# A minibinder against pyridoxine 5'-phosphate synthase

A tyrosine on a surface helix marks this site on pyridoxine 5'-phosphate synthase from Bdellovibrio bacteriovorus. Around it lie a tryptophan, leucines and several acidic side chains. All structures and binding outcomes described here come from computational prediction, and none has been measured experimentally.

Target sequence: MKHKIRLGVNVDHVATLRQVRGGTTAYPNLLDMVKKSVKGGAEQITIHLREDRRHIQLEDLKVLSKHCSVPLNLEMAATSQMVTYAKKYRPDWVCFVPEKRAELTTEGGLDVKKGFKKMFPMVEKLQRIGIEISMFIEPSLEQVEASYEIGADAVEFHTGKWVMLKGARKAAEWKRLCDAAEWAHYLGLNVHAGHGLDYEHSKLINKLPHLQEVNIGHSLVCYALEHGMEESVRKMRKILK

Starting binder: MTEDQLRFAFILELAEGKRRGKLAEVIEAARGNETKERWARAFQRAASRHPLDEIEAFARRFV

Here is the predicted structure of the unmutated complex.
């Protein structure tokens, strides 16, 4: 592997633009933007198939499962329907994310501890067929331990709070991220990070201990409106180690 | 003490038990306490893959 940190590109907001007129257009073309992302240096493509189909549609998962040339990461709620789709379309990764308030911790990550009994058989089923599992969590040592106990392969730390904070509170949140990343590493979990990362914060996220992957979406799509998706992703790839 | 302080104070107790060949006794004393049992499993996982002195150094940052 040439790069230390794998760049996962979340293309949800390409689909957001396509769907904003009620799904009446085919543009922007999701697969075309995925291909441009890969050409720019994306090492993984991330999509979130929401129950409400706000952006990504089931057909998008079907198309990308066949035509995406890099690993595909499916973000999804922990439901039997979504597990059925993951089994059918076989993404390389599934990332469990919250979609309902009851699934959240106070900071907006998945509450793995609370949902443990429900999710454990889902994790086992997907891993049995070769799908790797990550948990999108706040940087809490408790949620890291729950993620290890449930058998996840990775955690993805929610960086949104850190991105928005300033001063001493930002420094404290950074310490919390670092401590959680180190504990995750000691427990044998791969360390991923995402949510709210932009070009500025990606310079800093390089310093997170043991970081193996980032997933970045919104800022890349926004930059791409001015400069194109390939260039947007290339710029980020140059920033990341 | 915060929960993280309690976690790593107990992990240091486990680490000391391991150095003395008494880890099983420390774990047994915690039987019935679900939280300490979880922390003991986490410690054993970490110690199976990483040097004990690194785990101790990390834990000491919390206590």
């Amino acid at each position: 592997m040439k790069h230390k940190i794998r760049l996962g590109v979340n293309v949800d907001h390409v689909a957001t633009l396509r769907q904003v007129r009620g799904g009446t257009t085919a543009y922007p073309n999701l697969l075309d933007m995925v291909k441009k992302s890969v050409k720019g240096g994306a090492e993984q493509i991330t999509i979130h198939l929401r129950e409400d189909r706000r952006h990504i549609q089931l057909e998008d998962l079907k198309v990308l499962s066949k035509h995406c040339s890099v690993p595909l990461n499916l973000e999804m709620a922990a439901t039997s329907q979504m597990v059925t789709y993951a089994k059918k379309y076989r993404p390389d990764w599934v990332c469990f994310v919250p979609e309902k308030r009851a699934e959240l911790t106070t900071e907006g990550g998945l509450d793995v501890k609370k949902g443990f009994k429900k999710m454990f058989p889902m994790v086992e089923k997907l891993q049995r067929i070769g799908i790797e599992i990550s948990m999108f969590i706040e940087p809490s040592l408790e949620q890291v331990e729950a993620s290890y106990e449930i058998g996840a392969d990775a955690v993805e730390f929610h960086t949104g709070k850190w991105v928005m904070l300033k001063g001493a509170r930002k420094a404290a949140e950074w310490k919390r991220l670092c401590d959680a990343a180190e504990w995750a590493h000691y427990l044998g979990l791969n360390v991923h990070a995402g949510h709210g990362l932009d070009y500025e914060h990606s310079k800093l996220i390089n310093k997170l201990p043991h970081l193996q992957e980032v997933n970045i979406g919104h800022s890349l799509v926004c930059y791409a409106l001015e400069h194109g998706m390939e260039e947007s992703v290339r710029k980020m790839r140059k920033i990341l180690k | 003490m915060t929960e993280d302080q309690l976690r790593f104070a107990f992990i240091l107790e486990l680490a000391e038990g391991k150095r003395r060949g008494k880890l099983a006794e420390v774990i047994e004393a915690a039987r019935g306490n679900e939280t300490k049992e979880r922390w003991a499993r986490a410690f054993q996982r970490a110690a199976s893959r990483h040097p004990l002195d690194e785990i101790e150094a990390f834990a000491r940052r919390f206590v």

The binder has 63 residues, so every residue numbered above 100 belongs to the target. Binder helix 1 lies against L141, E145 and W183, helix 3 reaches from E145 to L187, and helix 4 covers D179 through Y186. Each candidate is made from the incumbent, the best design so far, and compared with it.

## Helix 4 and the hydrophobic patch

The first candidate changes A to I at position 59, a helix 4 residue with no lasting target contact. It comes out behind in the prediction. I59 also stays off the target, while E54 gains a backbone hydrogen bond to Y186 and R38 loses its salt bridge to E145. The bulkier side chain may disturb the binder's own packing.

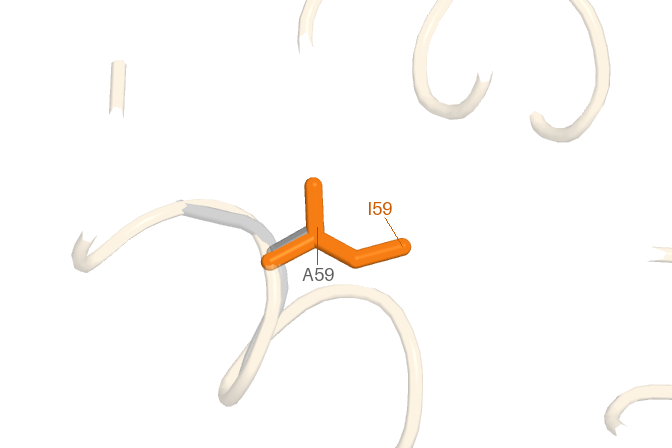
A to I at position 59, with the old side chain gray and the new one orange; target residues, blue elsewhere, are too distant to draw. These views use one predicted model apiece and draw its polar contacts as dashes; the description keeps to bonds found in a majority of the models.

Next come R to M at position 45, I to Y at 55 and R to K at 61. R45 rests against Y148 and L187 and hydrogen-bonds to the L187 backbone, I55 touches Y186, and R61 pairs with D179 and E182. The combination is predicted to weaken binding greatly. M45 keeps the packing without the hydrogen bond, Y55 adds W183, and K61 keeps the salt bridges. R38 switches from E145 to E149, but no single cause is isolated.

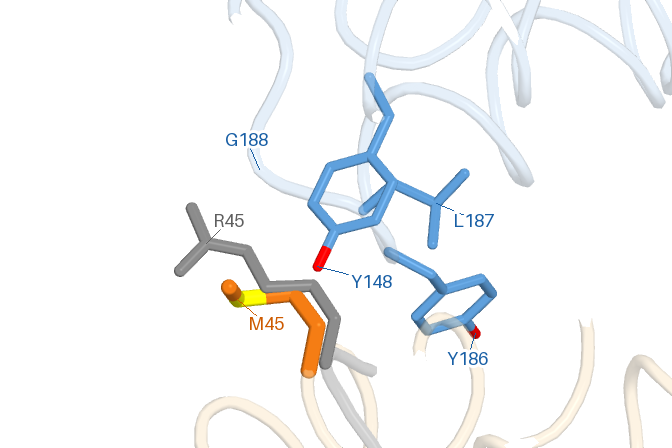
R to M at position 45, with target Y148, Y186, L187 and G188.

Another candidate carries E to N at position 3, R to M at 7 and H to L at 50. E3 sits near the like-charged E142, R7 touches L141 and pairs with E145, and loop residue H50 lies against H185 and Y186. This is a far poorer predicted binder. N3 hydrogen-bonds to E142 and M7 reaches W183, but M7 cannot form the salt bridge and L50 loses H185. A46 and I55 also leave Y186, and these losses may outweigh the gains.

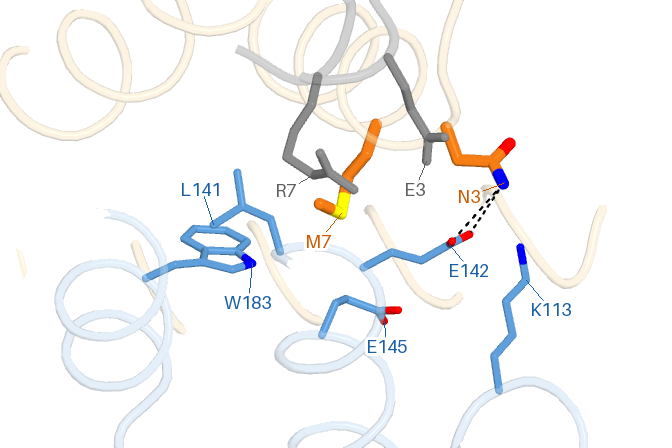
R to M at position 7 and E to N at 3, with target K113, L141, E142, E145 and W183.

F to T at position 8, R to Q at 41 and R to L at 45 replace a ring against L141 and W183, a salt bridge to E149, and the arginine on Y148 and L187. The candidate falls far behind in the prediction. It has no reliable placement on the target, possibly because small, polar threonine cannot cover the hydrophobic patch.

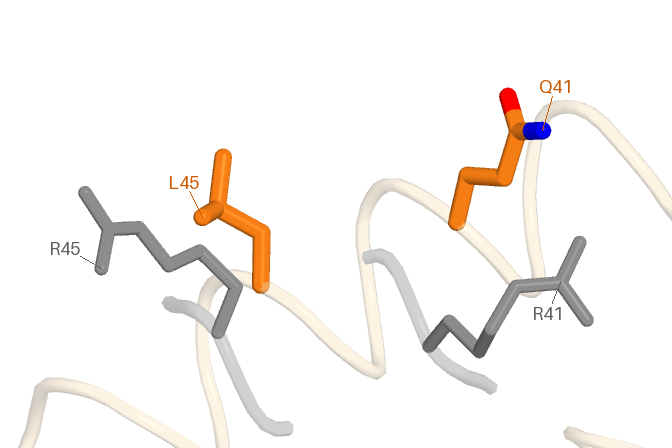
R to L at position 45 and R to Q at 41, with the old binder laid onto the new pose and no target residue near enough to draw.

D to V at position 4, R to V at 45 and A to F at 46 alter residues touching L141, the Y148 and L187 pair, and Y186, respectively. Predicted binding weakens sharply. The new side chains keep those partners and F46 adds W183, but the hydrogen bond to L187 and the R38 bridge to E145 disappear. H50 leaves H185 and I55 leaves Y186, suggesting that the new ring may crowd its neighbors.

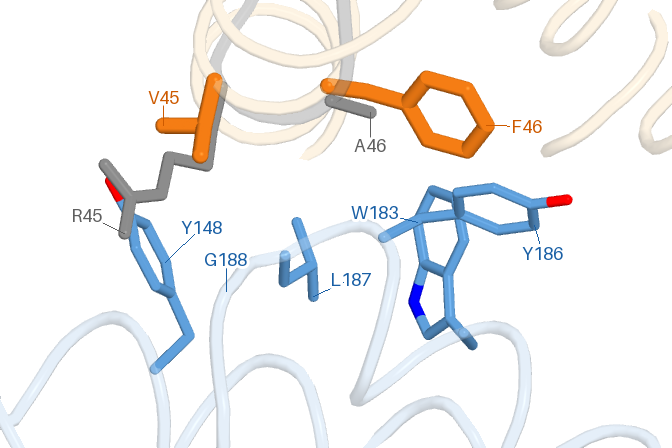
R to V at position 45 and A to F at 46, with target Y148, W183, Y186, L187 and G188.

The next mutations are D to Y at position 4, A to G at 46 and H to D at 50. D4 touches L141, A46 touches Y186, and H50 meets H185 and Y186. The result is a much poorer predicted binder, with no dependable bound arrangement. Glycine may loosen helix 3, and aspartate may suit this acidic surface poorly.

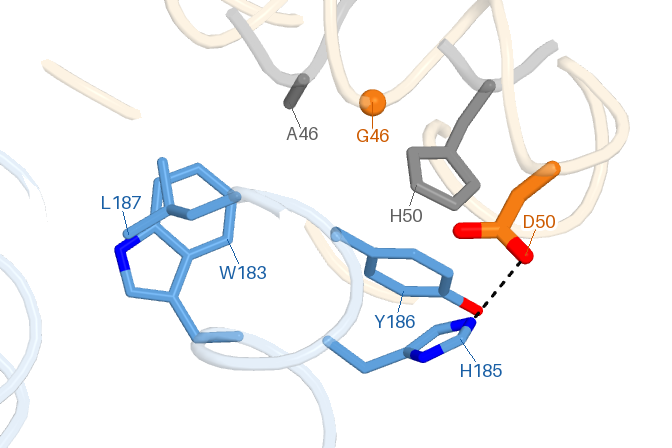
H to D at position 50 and A to G at 46, with target W183, H185, Y186 and L187.

## Around target Y186 and L187

R to Q at position 49 changes a helix 3 residue that only grazes G188. It comes out slightly ahead in the prediction and replaces the starting design as the incumbent. Q49 has no persistent target contact, and E54 gains a backbone hydrogen bond to Y186. That bond also appears with I59, so it does not by itself explain the gain.

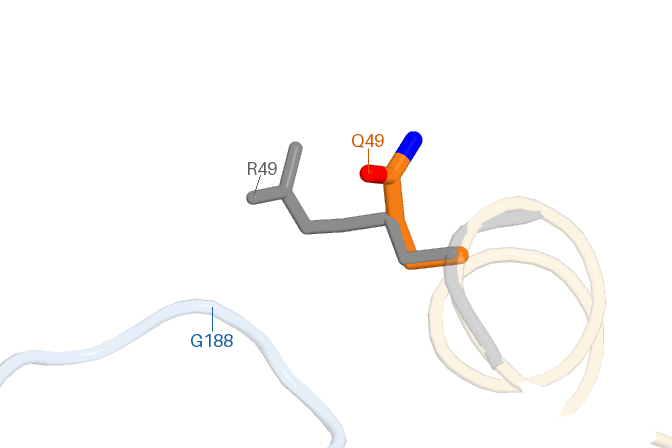
R to Q at position 49, with target G188.

D to W at position 4, F to W at 58 and R to Y at 61 follow. D4 touches L141, F58 nestles among D179, E182, W183 and Y186, and R61 pairs with E182. The candidate lands far behind in the prediction. Its placement is too uncertain to assign contacts, though oversized rings and the lost positive charge are plausible causes.

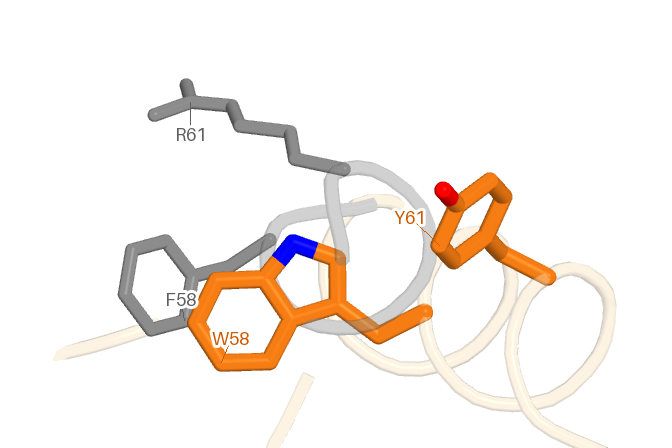
F to W at position 58 and R to Y at 61, with the old binder laid onto the new pose and no target residue near enough to draw.

R to L at position 45, now alone, replaces the arginine on Y148 and L187. Predicted binding is about unchanged, and the incumbent stays. Leucine keeps the packing but not the hydrogen bond to L187. Elsewhere, W39 gains a hydrogen bond to E145 and E54 loses its bond to Y186. Losing R45 is therefore unlikely to account alone for the earlier large setbacks.

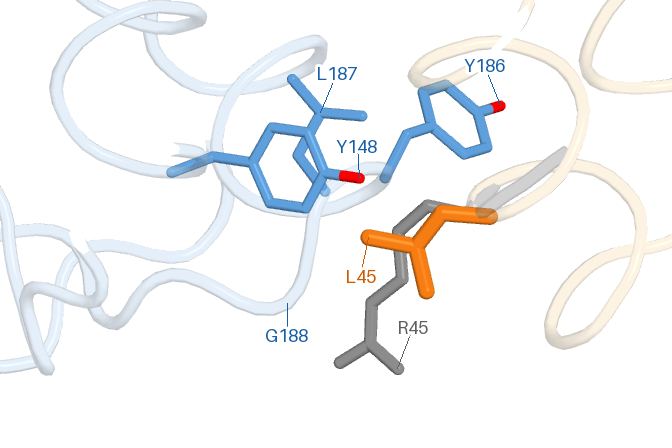
R to L at position 45, with target Y148, Y186, L187 and G188.

## The W183 patch and outlying binder positions

G to A at position 17 and K to E at 22, both off the interface, accompany A to L at 42, which touches W183. The prediction is roughly level, and the mutations are not kept. L42 trades W183 for E145, Y148 and L187. R7 and R38 gain salt bridges to E142 while D4 and R7 leave L141, so gains and losses may cancel.

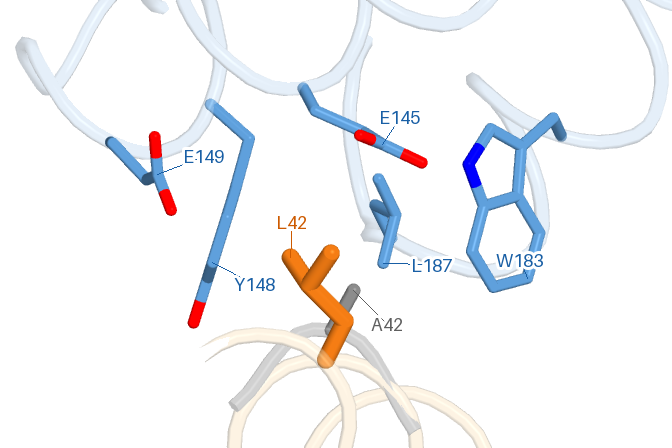
A to L at position 42, with target E145, Y148, E149, W183 and L187.

A related candidate combines K to E at position 22 and A to L at 42 with I to L at 55, a contact of Y186. It is about as good a predicted binder as the incumbent, which remains. L42 makes the same trade, L55 stays on Y186, and R41 loses its bridge to E149. Leucine appears tolerable at both interface positions.

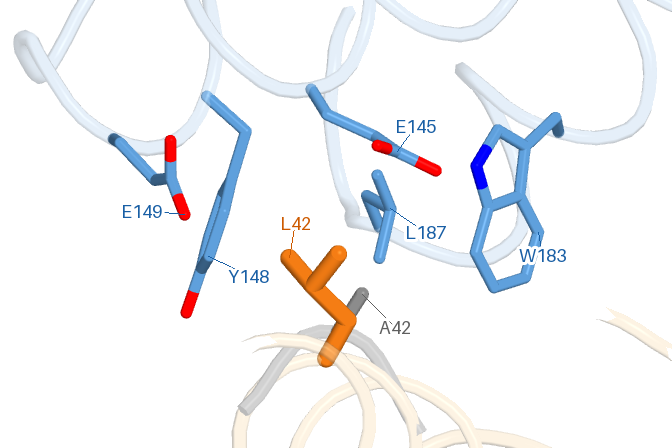
A to L at position 42 in this candidate, with target E145, Y148, E149, W183 and L187.

W to Y at position 39 joins E to D at 54 and A to I at 59. W39 brushes E145, E54 meets Y186 through packing and a backbone hydrogen bond, and A59 is off the target. Together they are predicted to weaken binding severely. The replacements contact the target as before, while R7 leaves L141 and H50 bonds to the H185 backbone. These shifts hardly explain the drop, although I59, unfavorable alone, may contribute.

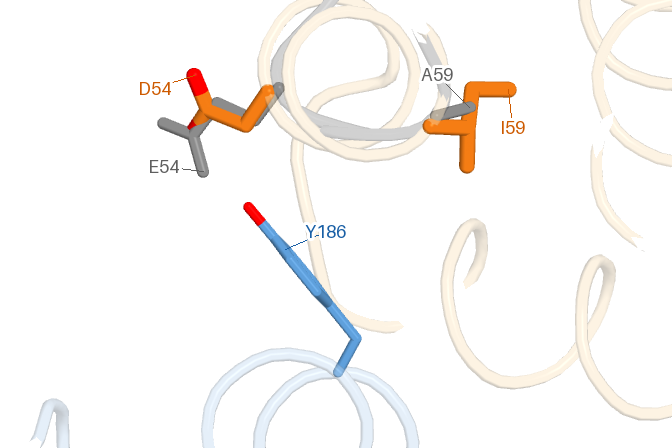
E to D at position 54 and A to I at 59, with target Y186.

F to V at position 8, I to F at 11 and A to W at 42 all change residues resting on W183, with F8 also touching L141. This candidate trails far behind in the prediction and finds no convincing position on the target. Redistributing so much bulk probably spoils the fit around the tryptophan.

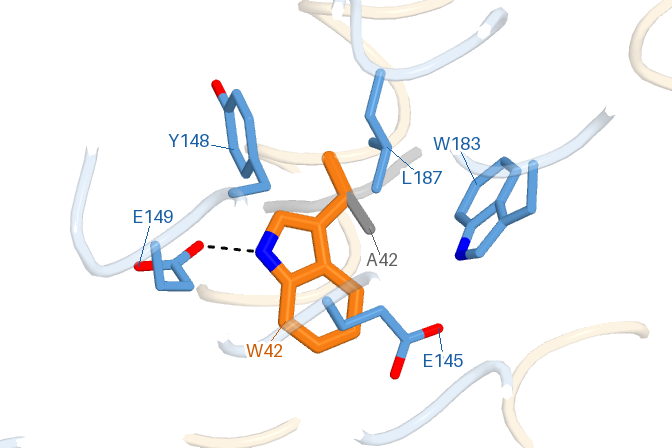
A to W at position 42, with target E145, Y148, E149, W183 and L187.

A to S at position 30 affects helix 2, away from the target. It makes no appreciable difference to predicted binding and is not retained. W39 gains a hydrogen bond to E145, but S30 stays outside the interface, which likely explains the flat result.

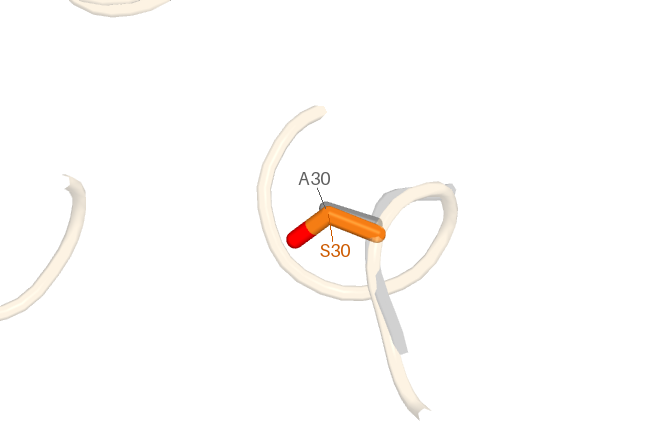
A to S at position 30, with no target residue near enough to draw.

## Helices 3 and 4 against the target tyrosines

L to K at position 6 and T to D at 35, neither in steady target contact, come with R to Q at 45, on Y148 and L187. The candidate is a better predicted binder and becomes the incumbent. Q45 keeps the packing and the L187 backbone bond and adds a hydrogen bond to Y148. D35 just reaches K113, K6 stays clear, and R38, R41 and A42 gain packing. The glutamine amide, which both donates and accepts hydrogen bonds, may help, but its effect is not isolated.

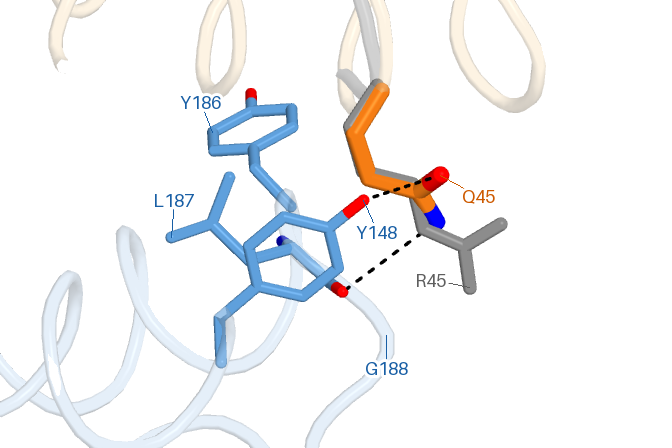
R to Q at position 45, with target Y148, Y186, L187 and G188.

A to L at position 42, Q to R at 45 and E to D at 54 come next. A42 now touches W183 and L187, Q45 bonds to Y148 and L187, and E54 has only its backbone bond to Y186. The set is predicted to weaken binding. D54 adds packing against Y186, but L42 leaves W183 and R45 lacks the Y148 hydrogen bond. Since L42 is tolerated earlier, losing glutamine is a plausible cause.

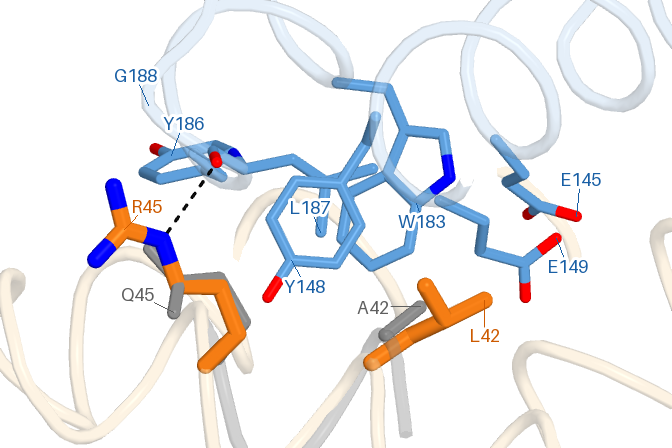
Q to R at position 45 and A to L at 42, with target E145, Y148, E149, W183, Y186 and L187.

K to E at position 22 and A to G at 30, both off the target in helix 2, join E to D at 54, which has the backbone bond to Y186. This candidate comes out ahead in the prediction and is kept. D54 retains that bond and packs against Y186, while E22 and G30 stay clear. D54 also occurs in poorer candidates, so the contacts leave the gain partly unexplained.

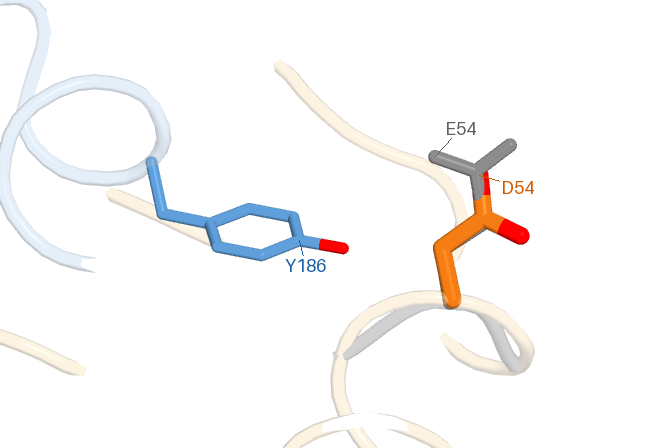
E to D at position 54, with target Y186.

## The whole interface

The best design is a far better predicted binder than the start, and its interface is modelled with confidence. It carries K6, E22, G30, D35, Q45, Q49 and D54.

Final binder: MTEDQKRFAFILELAEGKRRGELAEVIEAGRGNEDKERWARAFQQAASQHPLDDIEAFARRFV

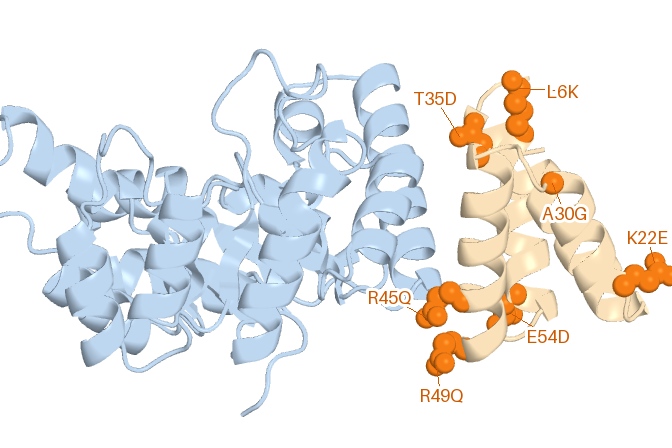
The final complex, with the target pale blue, the binder pale orange and side chains that differ from the start as orange spheres.

The predictions favor a fitted hydrophobic center, with binder F8, I11, F58 and F62 covering the patch formed by target L141 and W183. Target Y186 is enclosed by small A46, the rings of H50 and F58, aliphatic I55, and D54 with its backbone hydrogen bond. Arginines at positions 7, 38, 41 and 61 complement the acidic rim of E145, E149, D179 and E182. At position 45, the leading designs use glutamine to hydrogen-bond with Y148 and the L187 backbone.

Leucine appears tolerated at positions 42, 45 and 55, without predicted benefit. The predictions disfavor isoleucine at 59, along with combinations that shrink F8, replace H50, remove rim salt bridges or add larger aromatic rings around W183 and Y186. Most of these mutations come in groups, so their individual effects remain uncertain.